Side chain changes in a nanobody against a Salvia ginkbilobin-like protein

The target is the antifungal ginkbilobin-like protein from Salvia.

Target sequence: MGILLMVAESSADTTITQWRCNADEYSANDAYAANVEYIEVMLVSVTPNVGYYYNTQSPADTDICYGLATCSAALTNNDCSDCLSAATASAKEICPFKIGAMVHMVDFALRYENYFFY

Starting nanobody sequence: EVQLVESGGGLVQPGGSLTLSCAASGSISSIDTLAWYRQAPGKKRELVAGINNDGYTLYMDSVKGRFTISRDNAKNSVYLQMNSLRAEDTAVYYCAAVREVGPLVFISYWGQGTLVTVSS

Predicted complex (target, then binder):
């Protein structure tokens, strides 16, 4: 009987190393809410495919949301996507309905704000 | 440069209380977040509680309802009131100050830590 020893990956280490919430809030019915969701979807879906550093803004003419995400080059595309998806969930838990939020973990980070910051 | 000095650690029985204090000195005007972390023997350091410069707080689940973080802006100090202490709260507690210097770029300043021992 052979045992294939897989070294336990630290990919599940979701320890937050830094965080910040903008003091201002939005309502779930504000136009900005849709712009935040757009940014979060784009950061998760695009970042792995454009070199693990990605910034963008929502397409609306008003209430613009700006986003930035990074992943460590050591992550696979799927890991980068999964990690950033977990980071959006963490941002919603830590900074519910905040105009801006930032979550930094060991190998990945994301941020959104209602102003240009990059 | 920011220097952080923790105090208030010690030995306490289960169910007891302690107040940790952290005084920040130096140029504090650019500090965005003050926080308490802890590290128990053989475990990774974990965030216990944080408070940002506009007063929003964050707590780890295991301490919600028992610990309270607060800030005295006039003294550039942060406090951790720890109630209903349990053996699993035994750790070295560290004060941290975080300053943003660029998009997703942060400088963290750390105290030397204060030991809290909860012993039955």
């Amino acid at each position: 009987m052979g045992i294939l020893l897989m070294v336990a990956e630290s990919s599940a280490d979701t320890t937050i190393t830094q965080w910040r919430c903008n003091a201002d809030e939005y309502s779930a019915n504000d136009a900005y809410a849709a712009n935040v969701e757009y940014i979060e979807v784009m950061l998760v879906s695009v970042t792995p495919n454009v070199g693990y550093y990605y910034n963008t803004q929502s397409p609306a003419d008003t209430d613009i949301c700006y986003g930035l995400a990074t992943c460590s080059a050591a992550l696979t595309n799927n890991d980068c996507s999964d990690c950033l998806s977990a980071a959006t969930a963490s941002a919603k838990e830590i900074c519910p309905f905040k105009i801006g939020a930032m979550v930094h973990m060991v190998d990945f980070a994301l941020r959104y704000e209602n102003y240009f910051f990059y | 440069e920011v220097q952080l000095v923790e105090s208030g650690g010690g030995l306490v029985q289960p169910g007891g209380s302690l107040t940790l204090s952290c005084a920040a000195s130096g140029s504090i005007s650019s500090i965005d977040t003050l926080a308490w972390y802890r590290q128990a023997p053989g475990k990774k350091r974990e965030l216990v509680a944080g408070i940002n410069n506009d007063g929003y707080t964050l707590y780890m689940d295991s301490v919600k309802g028992r610990f309270t973080i607060s800030r005295d802006n006039a003294k550039n100090s942060v406090y951790l009131q720890m109630n209903s202490l349990r053996a699993e709260d035994t750790a070295v507690y560290y004060c941290a100050a975080v300053r943003e210097v660029g998009p997703l770029v942060f400088i963290s300043y750390w105290g030397q830590g204060t030991l809290v021992t909860v012993s039955s």

Nothing here is measured in a lab: the structures and the effect of every change are computed predictions.

What does V98G do in the nanobody's CDR3? Predicted affinity decreases sharply. The valine rests against Q18 on a target strand, and with glycine the nanobody has no reliable placement. Losing the side chain probably costs that packing and may also loosen the loop.

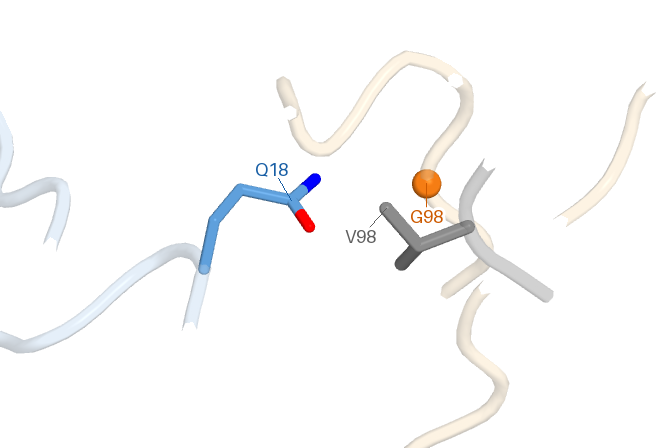
V98G near target Q18, with the old side chain in gray, the new in orange and target residues in blue. The close-ups each come from a single predicted structure, whose polar contacts are dashed; the description keeps to bonds found in a majority of the models.

How does D54M in CDR2 compare with the start? It is predicted to weaken binding. The aspartate lies against target A23, a contact that does little to explain why methionine should do worse, and the mutant's position is too uncertain to say more.

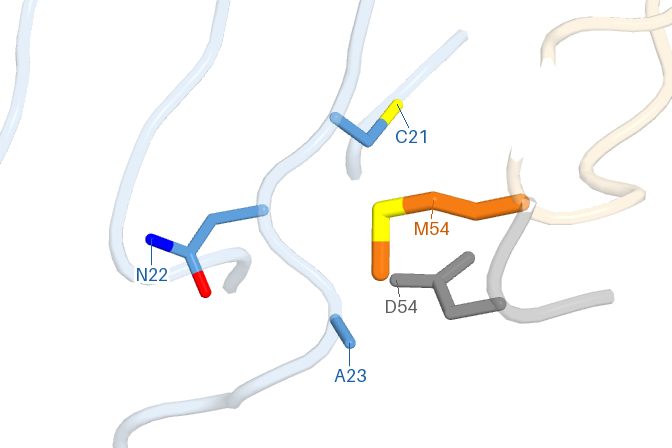
D54M beside target C21, N22 and A23.

What about two alanines, G50A/P103A? This mutant is expected to be a weaker binder than the start. G50 in CDR2 originally grazes target W19, while P103 in CDR3 brushes target L68, F117 and Y118. The mutant has no dependable bound structure. Glycine and proline both influence backbone shape, so either change could be responsible.

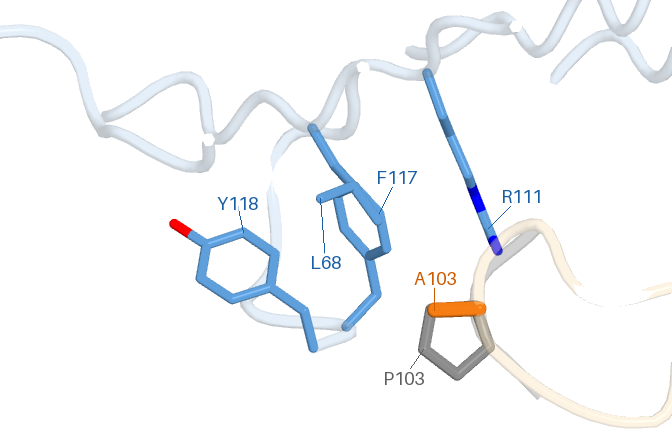
P103A with target L68, R111, F117 and Y118.

Does the framework change L58V matter? Yes, predicted affinity decreases. Leucine sits against the target's W19 and its helix residue I94. Valine is also hydrophobic but may be too short to span both, though the mutant cannot be placed well enough to check.

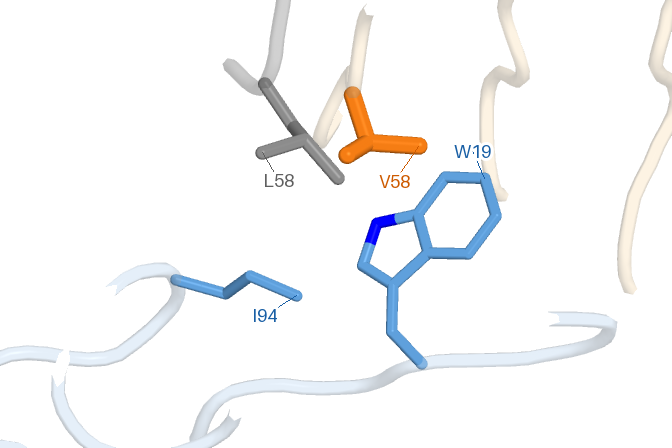
L58V near target W19 and I94.

What happens with P103I/L104R in CDR3? The pair is predicted to weaken binding, so the start remains the best design so far. Next to the lightly engaged proline, L104 nestles among target L68, M102, A109, L110 and R111. The mutant finds no convincing fit. Arginine plausibly suits this greasy patch and its positive neighbour poorly, but the lost proline could also contribute.

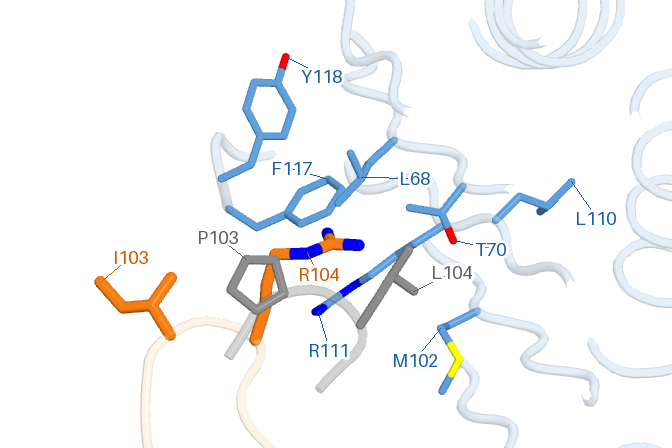
P103I/L104R laid onto the earlier design's pose, with target L68, M102, L110, R111, F117 and Y118.

What does N53D do in CDR2? Predicted affinity increases, making this the best design so far. Asparagine has no consistent partner on the target, whereas aspartate forms a salt bridge with target R20. The two side chains are nearly the same size, so the added negative charge is the likely reason.

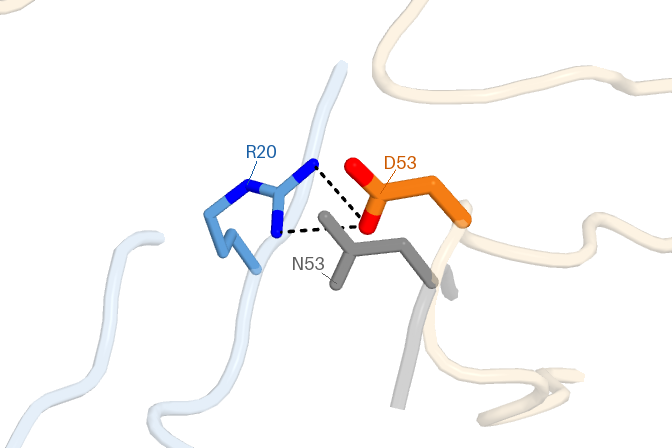
N53D beside target R20.

With D53 carried forward, how does T33K in CDR1 fare? It is expected to be a weaker binder. Threonine leans on target W19, and the lysine mutant has no clear binding position. A positive charge may be unwelcome so near target R20.

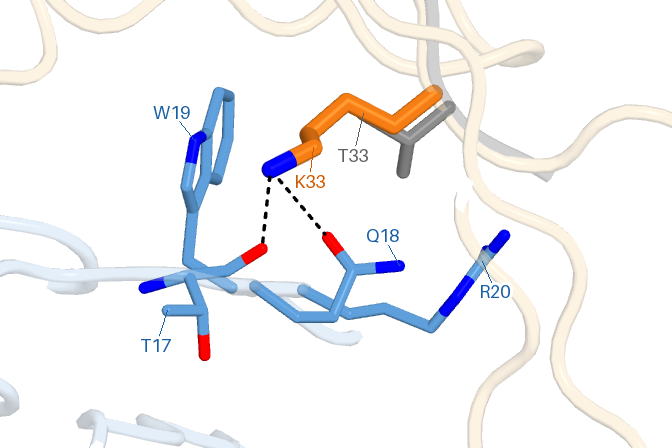
T33K with target T17, Q18, W19 and R20.

What comes of Y56S in CDR2? It is predicted to strengthen binding, and it is kept. Tyrosine presses on target C21 and hydrogen bonds to the backbone of target I94. Serine only skims target W19, and the nanobody's L47 also loses its packing against that tryptophan. These thinner contacts do not explain the gain.

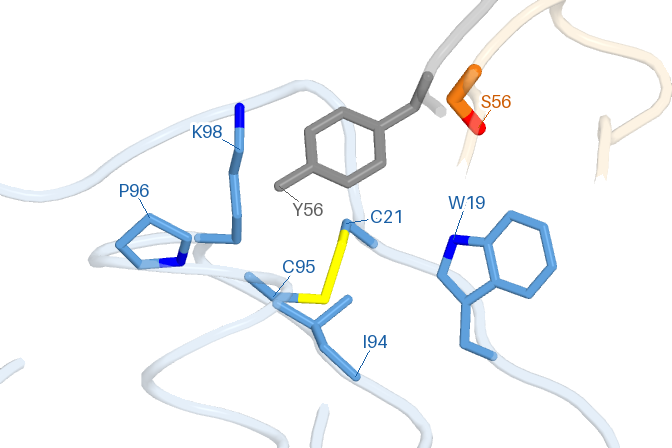
Y56S among target W19, C21, I94, C95, P96 and K98.

On the N53D/Y56S design, what is the effect of E100K in CDR3? Predicted affinity decreases steeply. Glutamate makes a salt bridge with target R111, and lysine puts a positive charge beside that same arginine. Trading attraction for repulsion probably outweighs a new contact between the nanobody's L104 and target A69.

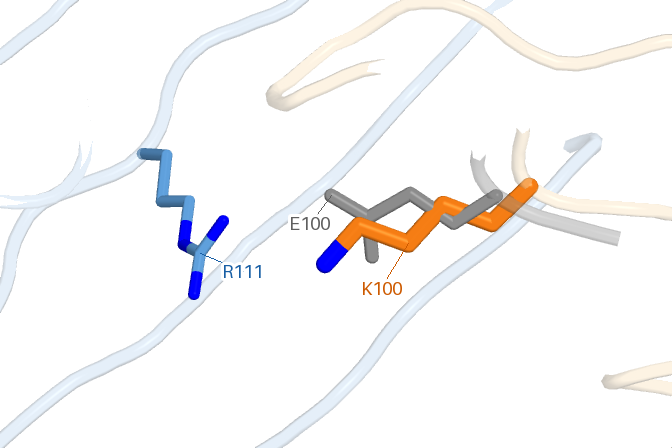
E100K next to target R111.

And L104T on its own? This mutant is expected to be a much weaker binder. Leucine fits against target L68, M102, A109, L110 and R111. Threonine keeps only L68 from that group, along with a backbone hydrogen bond to target H104, and the nanobody's P103 slips off target Y118. The patch appears to need a larger, nonpolar side chain.

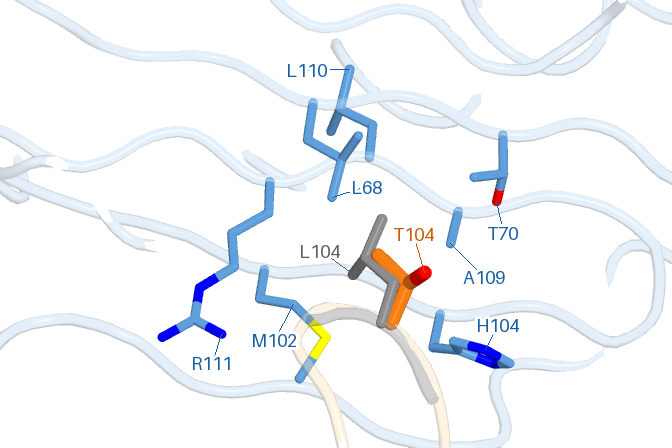
L104T with target L68, M102, H104, A109, L110 and R111.

How does T33M/V98T compare? Predicted affinity increases, and both changes join the best design so far. At position 33, threonine's hydrogen bond to target Q18 gives way to methionine packing across Q18, with the target W19 contact preserved. At position 98, valine's firm contact with Q18 becomes a light touch on target T17 and Q18. This comparison alone cannot divide the credit.

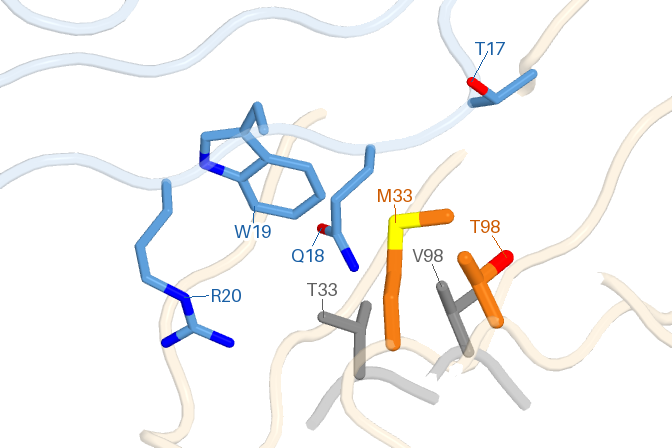
T33M/V98T along target T17, Q18, W19 and R20.

What about G50M/L104Q? Together they are predicted to weaken binding greatly. Where glycine hardly meets target W19, methionine covers target I16, T17 and W19, and the nanobody's S56 also settles against W19. Glutamine, however, gives up leucine's hydrophobic contacts and only hydrogen bonds to target H104, while the salt bridge from nanobody E100 to target R111 disappears. The L104T result makes the lost leucine a likely cause, without clearing M50.

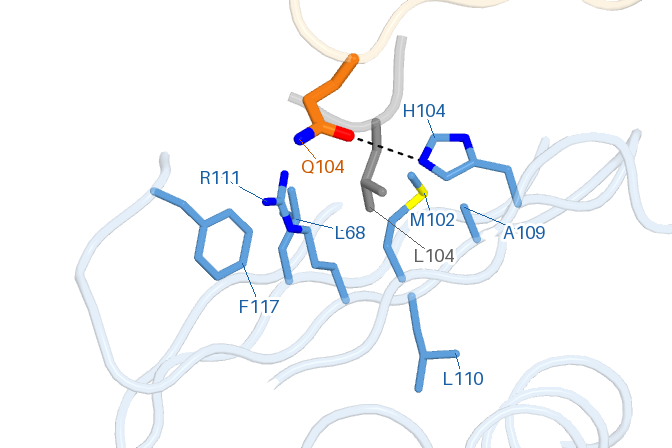
L104Q with target L68, M102, H104, A109, L110 and R111.

What if M33T restores the threonine while T98 stays? Predicted affinity decreases, so methionine earns its place in this background. Threonine still contacts target Q18 and W19 and regains its hydrogen bond to Q18, and the nanobody's N52 picks up target R20. The contacts give no obvious reason for the drop, though the longer methionine may cover the strand more fully.

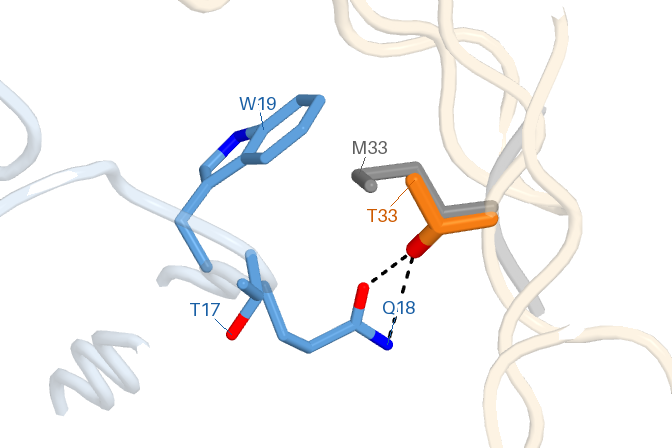
M33T against target T17, Q18 and W19.

Does G50S shift anything? Predicted affinity is about the same, and glycine stays. Serine turns a faint contact with target W19 into a hydrogen bond, and the nanobody's D32 gains a salt bridge with target R20. Its M33 comes away from W19, however, so gains and losses may cancel.

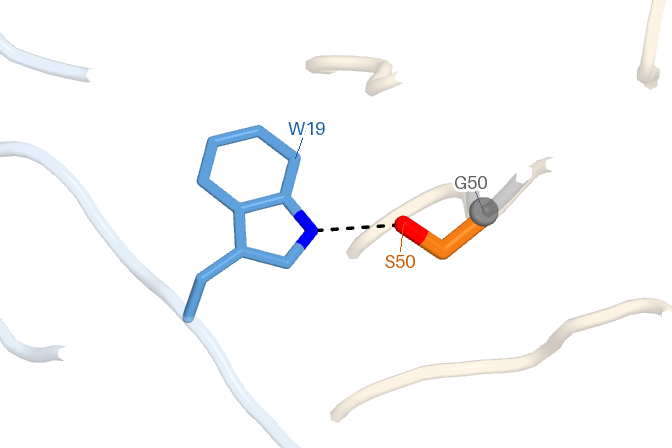
G50S beside target W19.

How does M33S fare? It is expected to be a weaker binder than the best design so far. Serine hydrogen bonds to target Q18 but lacks methionine's packing on Q18 and W19. Taken with threonine and lysine, this suggests that the position prefers a side chain that is both long and nonpolar.

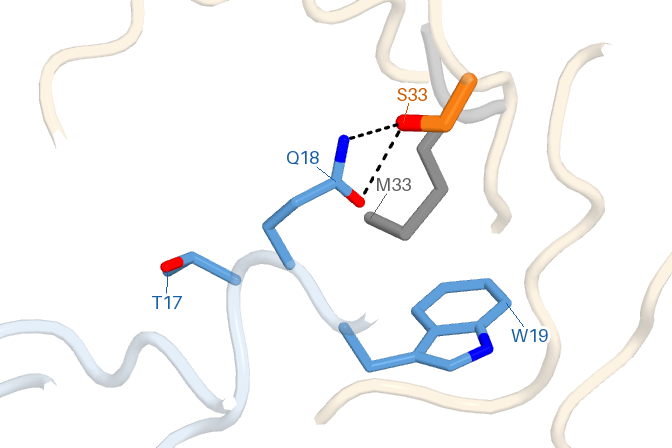
M33S with target T17, Q18 and W19.

What does F106I/S108L do in CDR3? The pair is predicted to strengthen binding, and both changes are kept. Isoleucine retains phenylalanine's contacts with target Q18 and H104 and exchanges target M102 for T17. Leucine also reaches T17, where serine had no lasting contact. Elsewhere on the nanobody, D32 gains a salt bridge to target R20, N52 settles against R20, and T98 hydrogen bonds to Q18, while D54 and E100 lose salt bridges to target R20 and R111 respectively. Better coverage of T17 may help, but neither change is tested alone.

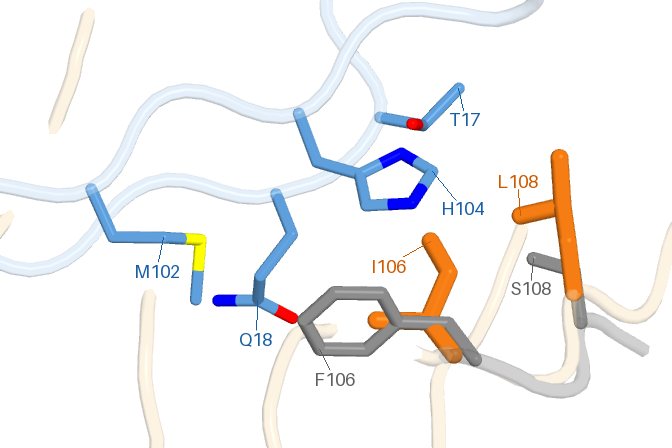
F106I/S108L with target T17, Q18, M102 and H104.

The best design overall carries T33M/N53D/Y56S/V98T/F106I/S108L. It is expected to be a much stronger binder than the start, and its interface is modelled with confidence.

Final nanobody sequence: EVQLVESGGGLVQPGGSLTLSCAASGSISSIDMLAWYRQAPGKKRELVAGINDDGSTLYMDSVKGRFTISRDNAKNSVYLQMNSLRAEDTAVYYCAATREVGPLVIILYWGQGTLVTVSS

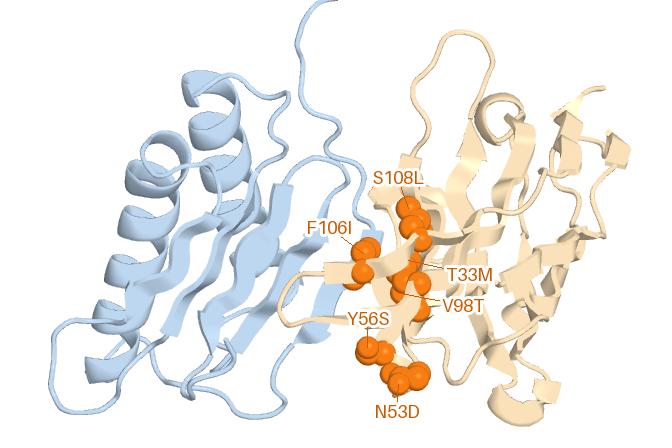
The whole final complex, with the target in pale blue, the nanobody in pale orange and side chains that differ from the start as orange spheres.

The predictions favor a binder that covers two parts of this target with nonpolar side chains. One is the patch around target L68, M102, A109 and L110, held by the nanobody's L104 with P103 alongside. The other is the stretch from target I16 to W19, covered by the nanobody's M33, I106 and L108, with L58 reaching across to target I94. Position 98 works with valine or, in the company of M33, threonine next to target Q18. Serine is preferred to tyrosine at 56, and glycine and serine do about equally well at 50.

They also favor negative charge facing the target's arginines. The nanobody's D53 pairs with target R20, as does D32, and E100 pairs with R111 or, in the final design, R20. The changes to avoid, by these predictions, are lysine at 33 or 100, a polar or charged replacement for L104, a small polar residue at 33, glycine at 98, valine at 58 and methionine at 54.